# Mutating a minibinder against tetrahydropyridine dicarboxylate N-succinyltransferase

Target, 2,3,4,5-tetrahydropyridine-2,6-dicarboxylate N-succinyltransferase from Pseudomonadota (possibly one domain): MACWRPLQANPTIIEDNCFIGARSEIVEGVIVEEGSVISMGVYIGQSTKIYDRETGEVHYGRVPAGSVVVSGNLPSKDGSYSLYCAVIVKKVDAKTLGKTGINELLRTIE

Starting minibinder, 73 residues: DRFVIDGSSVRAFNANSKKYGLINALVFKRDGKYVAALRSFDGSVIRFEPLSSDSMEEAEEEAKRIVKERLDQ

This is the structural model for those sequences.
Amino acid sequence: MACWRPLQANPTIIEDNCFIGARSEIVEGVIVEEGSVISMGVYIGQSTKIYDRETGEVHYGRVPAGSVVVSGNLPSKDGSYSLYCAVIVKKVDAKTLGKTGINELLRTIE
Amino acid sequence: DRFVIDGSSVRAFNANSKKYGLINALVFKRDGKYVAALRSFDGSVIRFEPLSSDSMEEAEEEAKRIVKERLDQ
């Protein structure tokens, strides 16, 4: 019975002032917190590893506020393959960047 | 500009429009029906376009056509 209450399941939430790049998809249950910038072609599902390259933290199901996210891969422990992930490359506030700032940010992501 | 979506993923696309410039559109299901939230690139919502398609792939293509046909005039 509890499994039939979708309103208590986590909906997909896109908070204020987020930019979602073209060809990206945010799957059910994922929260993109305010001011985040999702680059082009990024897939984020609830099982997608969201790796913060500055702090080493890993998030699932939530893009922390002000995150600039690109697609990426992390190598396996022995290096024989890599698995898809989303990478937080820096923190910003998309609202303060404006159109020109977001475009420049997306062109210069390393 | 907060979107709470139940029942689908969210896909994004860009399109140029004559009236509004560059549009960043979000496609998702709301109340059992696909819609496109058409946004100017500064994040302001221009409007919601109801869509008749029954799948995300079709809805995304429908939304692209609507922008081209109705906002690029």

The site centred on the target's strands and loops from P11 to E28. Binder strand 1 paired with the backbone of target T12 and I14, and strand 2 with target R23, S24 and I26. Binder N24, L26, R39 and F41 met the target's C18–I20 loop. All structures and binding outcomes here were computed, not measured at the bench.

## 1. R39K

R39K, in binder strand 4, was predicted to be harmless. Lysine kept arginine's hydrogen bond to the backbone of target C18, suggesting that either long, positive donor could serve. With nothing gained, the starting sequence remained the working design.

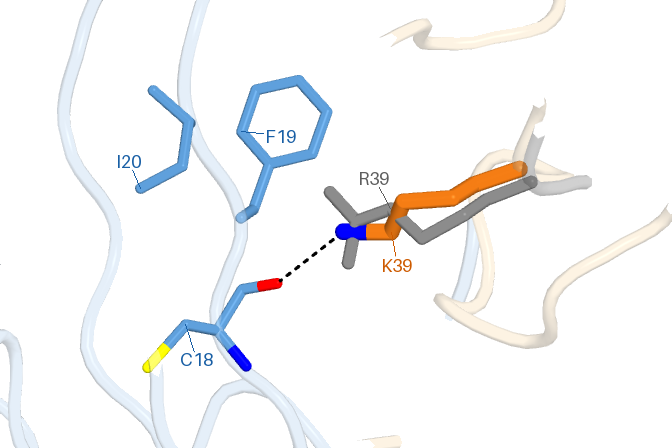
R39K beside target C18, F19 and I20, with the old side chain gray, the new one orange and target residues blue. Each close-up shows one of several predicted models, with close polar atoms joined by dashes; the description keeps to bonds found in a majority of the models.

## 2. V10A

The V10A mutant was predicted to bind far more weakly. This strand 2 position kept its backbone pairing with target I26 but no longer rested against target T12. Alanine was probably too short to cover the surface that branched valine had reached, and V10 stayed.

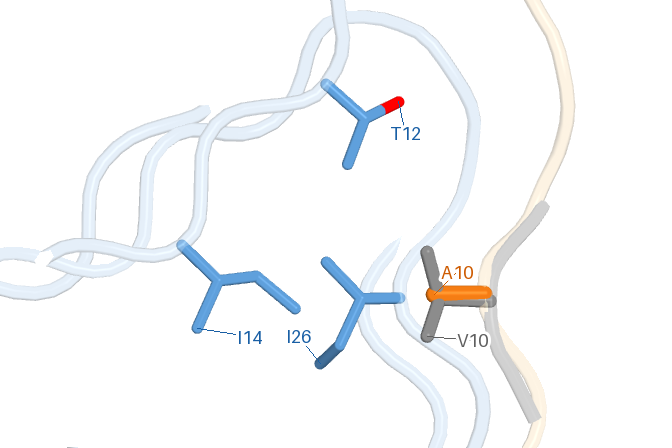
V10A with target T12, I14 and I26.

## 3. D6Y

With D6Y, the design was expected to be a stronger binder. In the loop after strand 1, aspartate had only grazed target E28, whereas tyrosine lay against target P11. Aromatic rings sit well on proline, and removing a negative charge near a glutamate may also have helped. D6Y entered the working design.

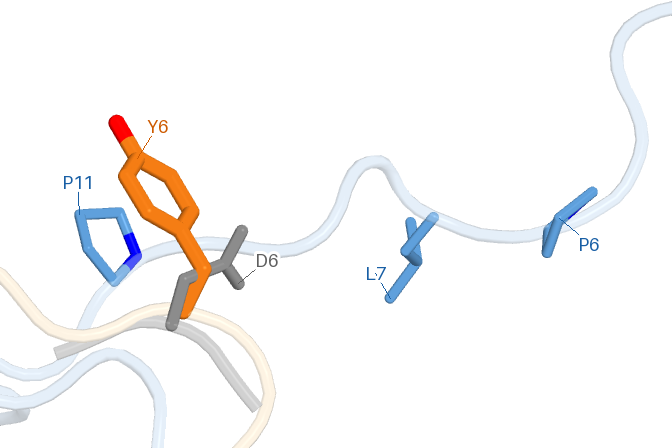
D6Y with target P6, L7 and P11.

## 4. F3Y and K64I

The predicted effect of F3Y with K64I was strongly negative. In strand 1, Y3 kept the backbone pairing with target I14 but lost phenylalanine's packing against it. Binder position 64, in the helix, had no lasting target contact before or after. The cost could not be assigned to either mutation, and both were dropped.

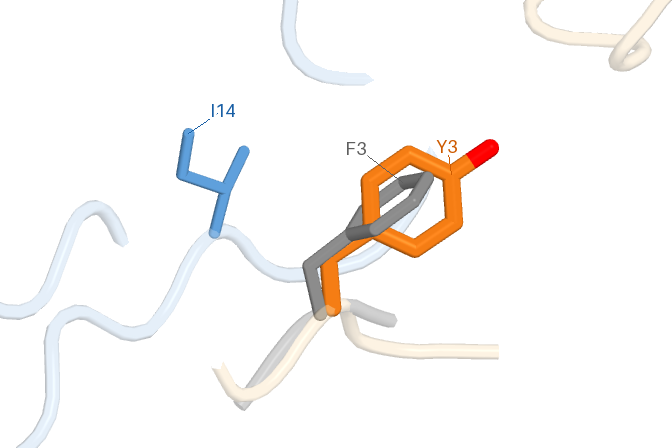
F3Y next to target I14.

## 5. F3Y and Y34W

Combining F3Y with Y34W left predicted binding about the same. This time Y3 both paired with and packed against target I14, so tyrosine could fit here. Binder Y6 also reached target A9, while position 34 in strand 4 stayed off the interface. The working design was unchanged.

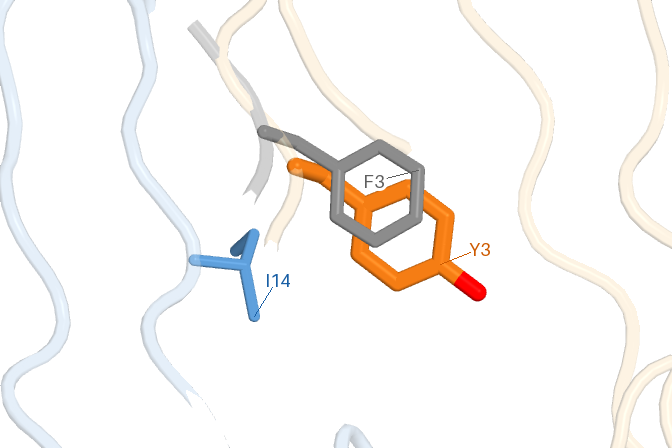
F3Y and the neighbouring target I14.

## 6. R39W and D42S

Together, R39W and D42S were predicted to be very harmful. Tryptophan merely brushed target C18, where arginine had donated a hydrogen bond, and loop position 42 lost its faint contact with target N17. Binder S8 also lost a backbone hydrogen bond to target E28. New packing, of binder V10 on target I14 and binder N14 on target F19, apparently did not compensate. Neither mutation was kept.

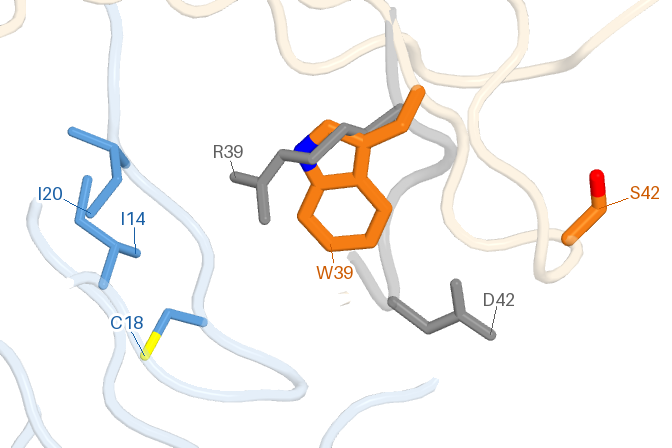
R39W and D42S with target I14, C18 and I20.

## 7. F3K and D42V

The mutant carrying F3K and D42V was predicted to bind much worse. K3 left target I14 for target I13 and E15, and binder V4 took over the backbone pairing with target I14, abandoning its own packing. V42 made only glancing contacts. Strand 1 had slipped in register, perhaps because it lacked an aromatic anchor at position 3. The pair was discarded.

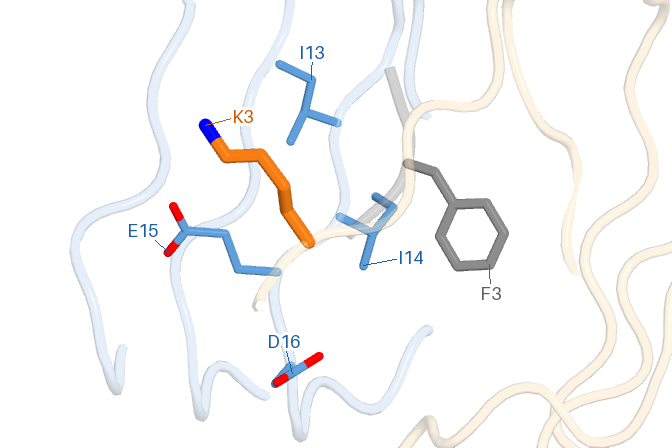
F3K with target I13, I14, E15 and D16, the old binder laid onto the new pose.

## 8. F41V and V45L

The loop mutations F41V and V45L had a neutral predicted effect. Valine kept phenylalanine's contacts with target K99 and I102 and also met target F19, while position 45 remained away from the interface. Elsewhere, binder N14 gained packing on target F19 and binder F3 lost it on target I14. A smaller hydrophobic residue seemed tolerable in this combination, but the pair was not adopted.

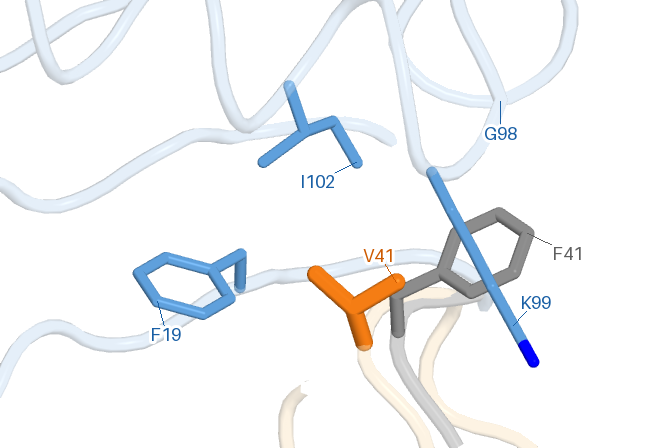
F41V with target F19, G98, K99 and I102.

## 9. D1S

D1S made no real difference to predicted binding. The binder's first residue formed a backbone hydrogen bond to target D16 as either aspartate or serine, which may explain why the side chain mattered little. The working design kept D1.

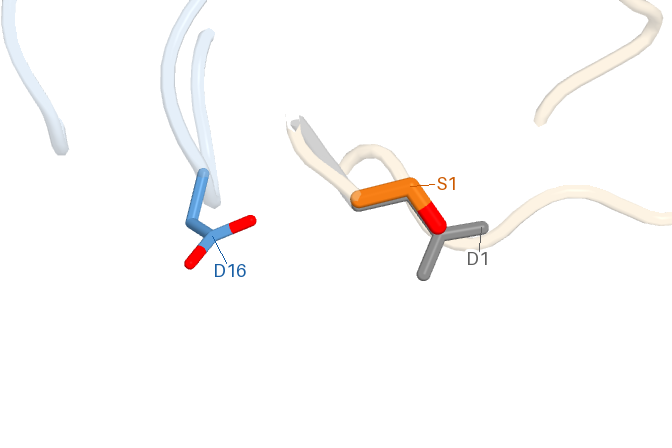
D1S beside target D16.

## 10. D1E and S8F

D1E with S8F was expected to give a far weaker binder. E1 lost the hydrogen bond to target D16 and only skimmed that region. In the loop before strand 2, F8 held its backbone bond to target T12 but not to target E28, possibly because the bulky ring altered the turn. Either loss could have mattered, and both mutations were set aside.

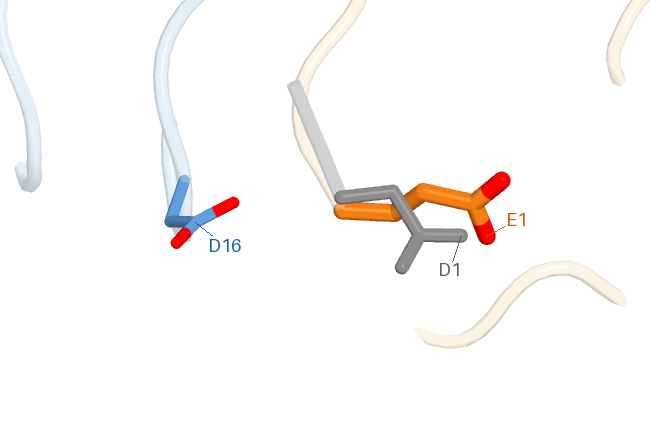
D1E beside target D16.

## 11. R11K and N14I

With R11K and N14I in strand 2, the mutant was predicted to bind more weakly. Lysine still lay against target E25 but lacked arginine's salt bridge. The new isoleucine kept the contact with target A22 and added target F19 and M40, while binder S8 lost its bond to target E28. The polar losses may have outweighed the extra hydrophobic contact, and the working design stood.

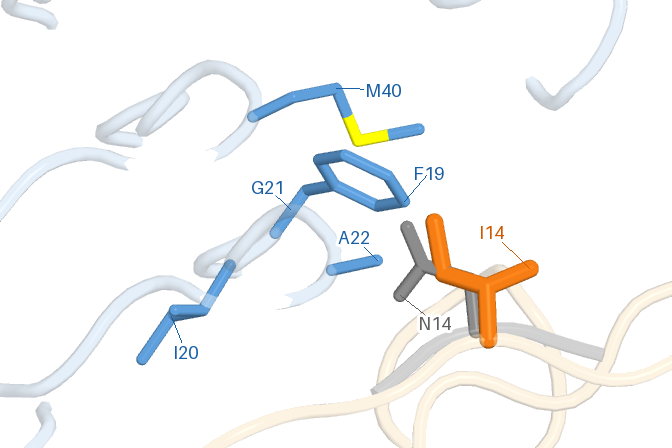
N14I with target F19, I20, G21, A22 and M40.

## 12. S9L and N24Y

S9L and N24Y were jointly predicted to be very harmful. Binder S9 had hydrogen-bonded to target E25, and N24, in strand 3, to the backbone of target I20. Leucine has no polar side chain and tyrosine is much larger than asparagine, so both bonds were plausibly at risk. The mutant could not be placed reliably on the target, leaving its contacts unknown, and it was dropped.

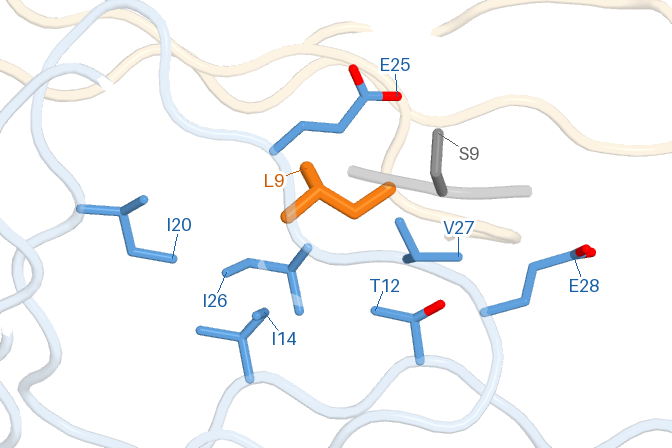
S9L laid onto the earlier design's pose, with target T12, I14, I20, E25, I26, V27 and E28.

## 13. L38W

The predicted effect of L38W was negative. Neither side chain at this strand 4 position made sustained contact with the target. Binder N14 gained packing on target F19 and binder S8 lost its bond to target E28, but the contacts offered no direct explanation. L38 was retained.

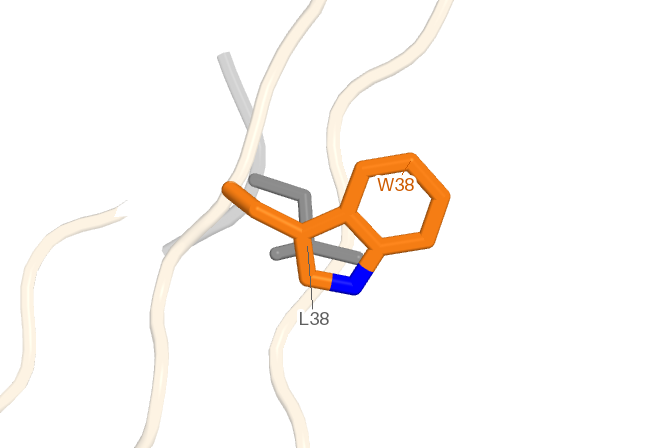
L38W, with no target residue close enough to be drawn.

## 14. R39E

R39E was predicted to bind far worse. Glutamate lost the hydrogen bond to target C18, and binder S8 again let go of target E28, although binder N14 gained target F19. Unlike arginine or lysine, a carboxylate cannot donate to a backbone carbonyl, which probably explained the contrast with mutant 1. R39 stayed.

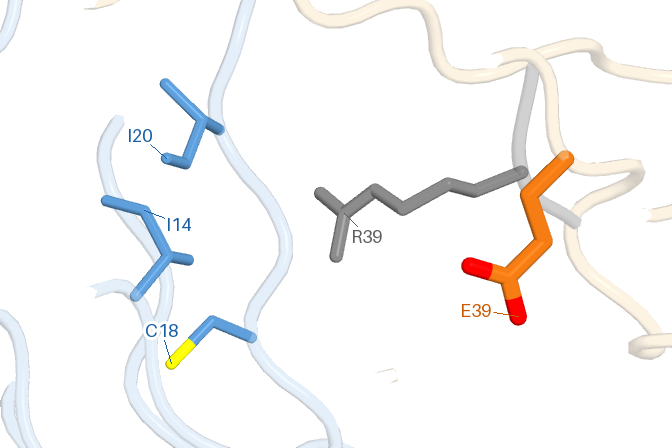
R39E with target I14, C18 and I20.

## 15. N14H and N24Y

A much weaker binder was expected from N14H with N24Y. The original asparagines had touched target A22 and target F19 and I20, respectively, but the mutant had no dependable binding arrangement. Sharing this result with mutant 12 cast suspicion on N24Y, though it was not isolated in either. Both asparagines were kept.

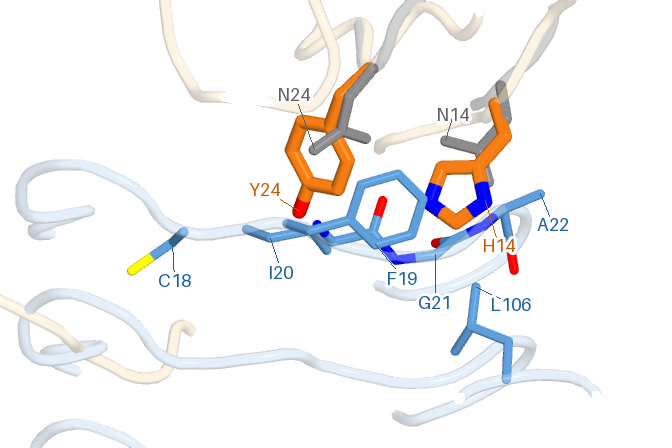
N24Y and N14H laid onto the earlier design's pose, with target C18, F19, I20, G21, A22 and L106.

## 16. D1S and F3Y

The mutant combining D1S and F3Y was predicted to bind more tightly. S1 gave up the backbone bond to target D16 and only brushed target I14 through N17, while Y3 preserved both pairing and packing with target I14. These contacts did not explain the gain. D1S alone had been neutral and F3Y had only appeared in pairs, so neither could take sole credit. Both joined D6Y in the working design.

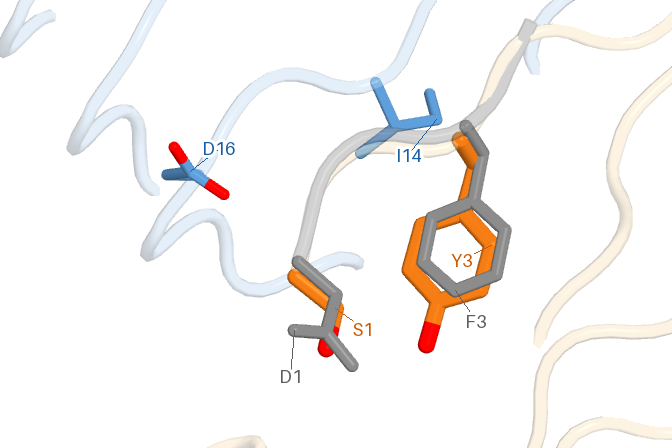
F3Y and D1S with target I14 and D16.

## 17. F41V

On its own, F41V was predicted to be harmful. Phenylalanine now reached target F19 and the helix residues I102 and N103, whereas valine met target F19 and K99. Losing the helix contact was a plausible cause, since valine had still reached target I102 in the neutral mutant 8, which had V45L and a different background. F41 remained.

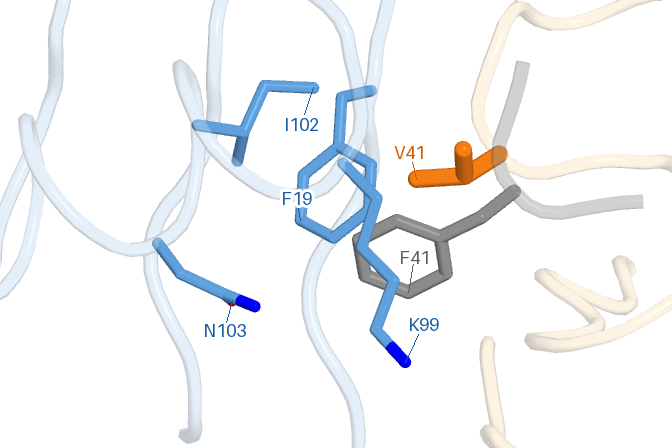
F41V with target F19, K99, I102 and N103.

## 18. R2K and R11V

R2K with R11V was predicted to bind worse. The two positions still lay against target E15 and E25, respectively, but neither formed its salt bridge. Binder N14 gained a hydrogen bond to the backbone of target A22, and binder L22 met target F19. These additions apparently could not replace the charge pairs, so both arginines stayed.

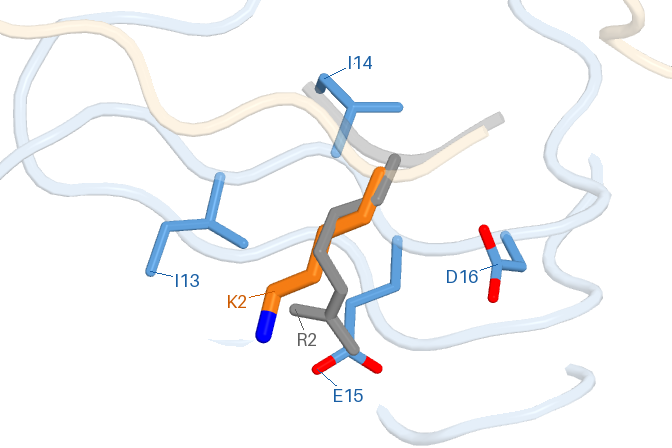
R2K with target I13, I14, E15 and D16.

## 19. S8R and R39Y

For S8R with R39Y, the predicted effect was strongly negative. R8 lost the backbone bond to target E28, and Y39 lost hold of target C18. Binder Y6 also left target P11 and replaced binder I5 in pairing with target T12. The result resembled earlier losses at both mutated positions, so either could have contributed. Neither mutation was carried forward.

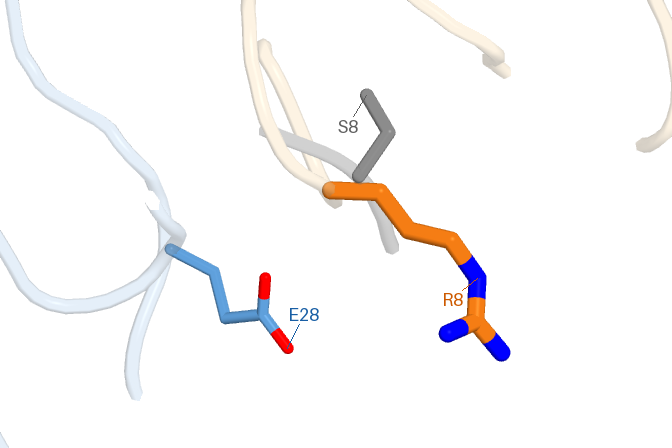
S8R beside target E28.

## Final design

The best design overall was mutant 16, carrying D1S, F3Y and D6Y. It was predicted to bind far more tightly than the start, with a confidently modelled interface.

Final sequence: SRYVIYGSSVRAFNANSKKYGLINALVFKRDGKYVAALRSFDGSVIRFEPLSSDSMEEAEEEAKRIVKERLDQ

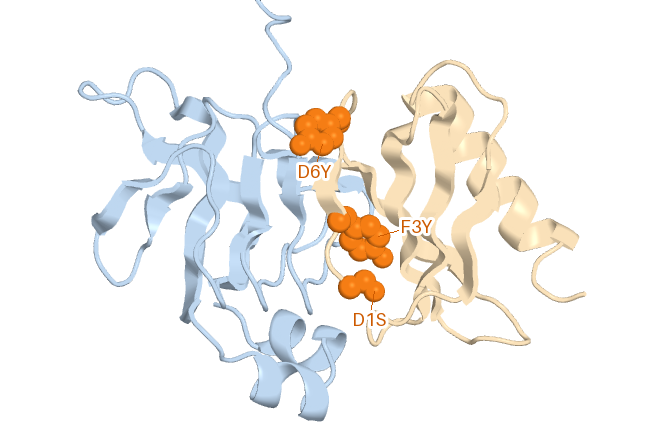
The whole final complex, with the target pale blue, the binder pale orange and the side chains changed by D1S, F3Y and D6Y as orange spheres.

## What this target wants from a binder

The predictions favored backbone pairing through binder positions 3, 5, 10 and 12, supported by side-chain packing. That meant an aromatic ring at 3 against target I14, tyrosine at 6 against target P11, and valine rather than alanine at 10 against target T12. Binder A12 and L26 covered target I20 but were never varied. At 41, phenylalanine reached the target's helix more dependably than valine.

They also favored a long, positive hydrogen-bond donor, arginine or lysine, at binder position 39 for the backbone of target C18. Less certainly, because the evidence came from paired mutations, they favored arginines at 2 and 11 facing target E15 and E25, serines at 8 and 9, and asparagine at 24 for the backbone of target I20.

The predictions argued against acidic or aromatic residues at binder position 39, tryptophan at 38, and probably lysine at 3 or bulky residues at 8, 9 and 24. Extra packing on target F19 did not rescue predicted binding in mutants that had lost hydrogen bonds or salt bridges.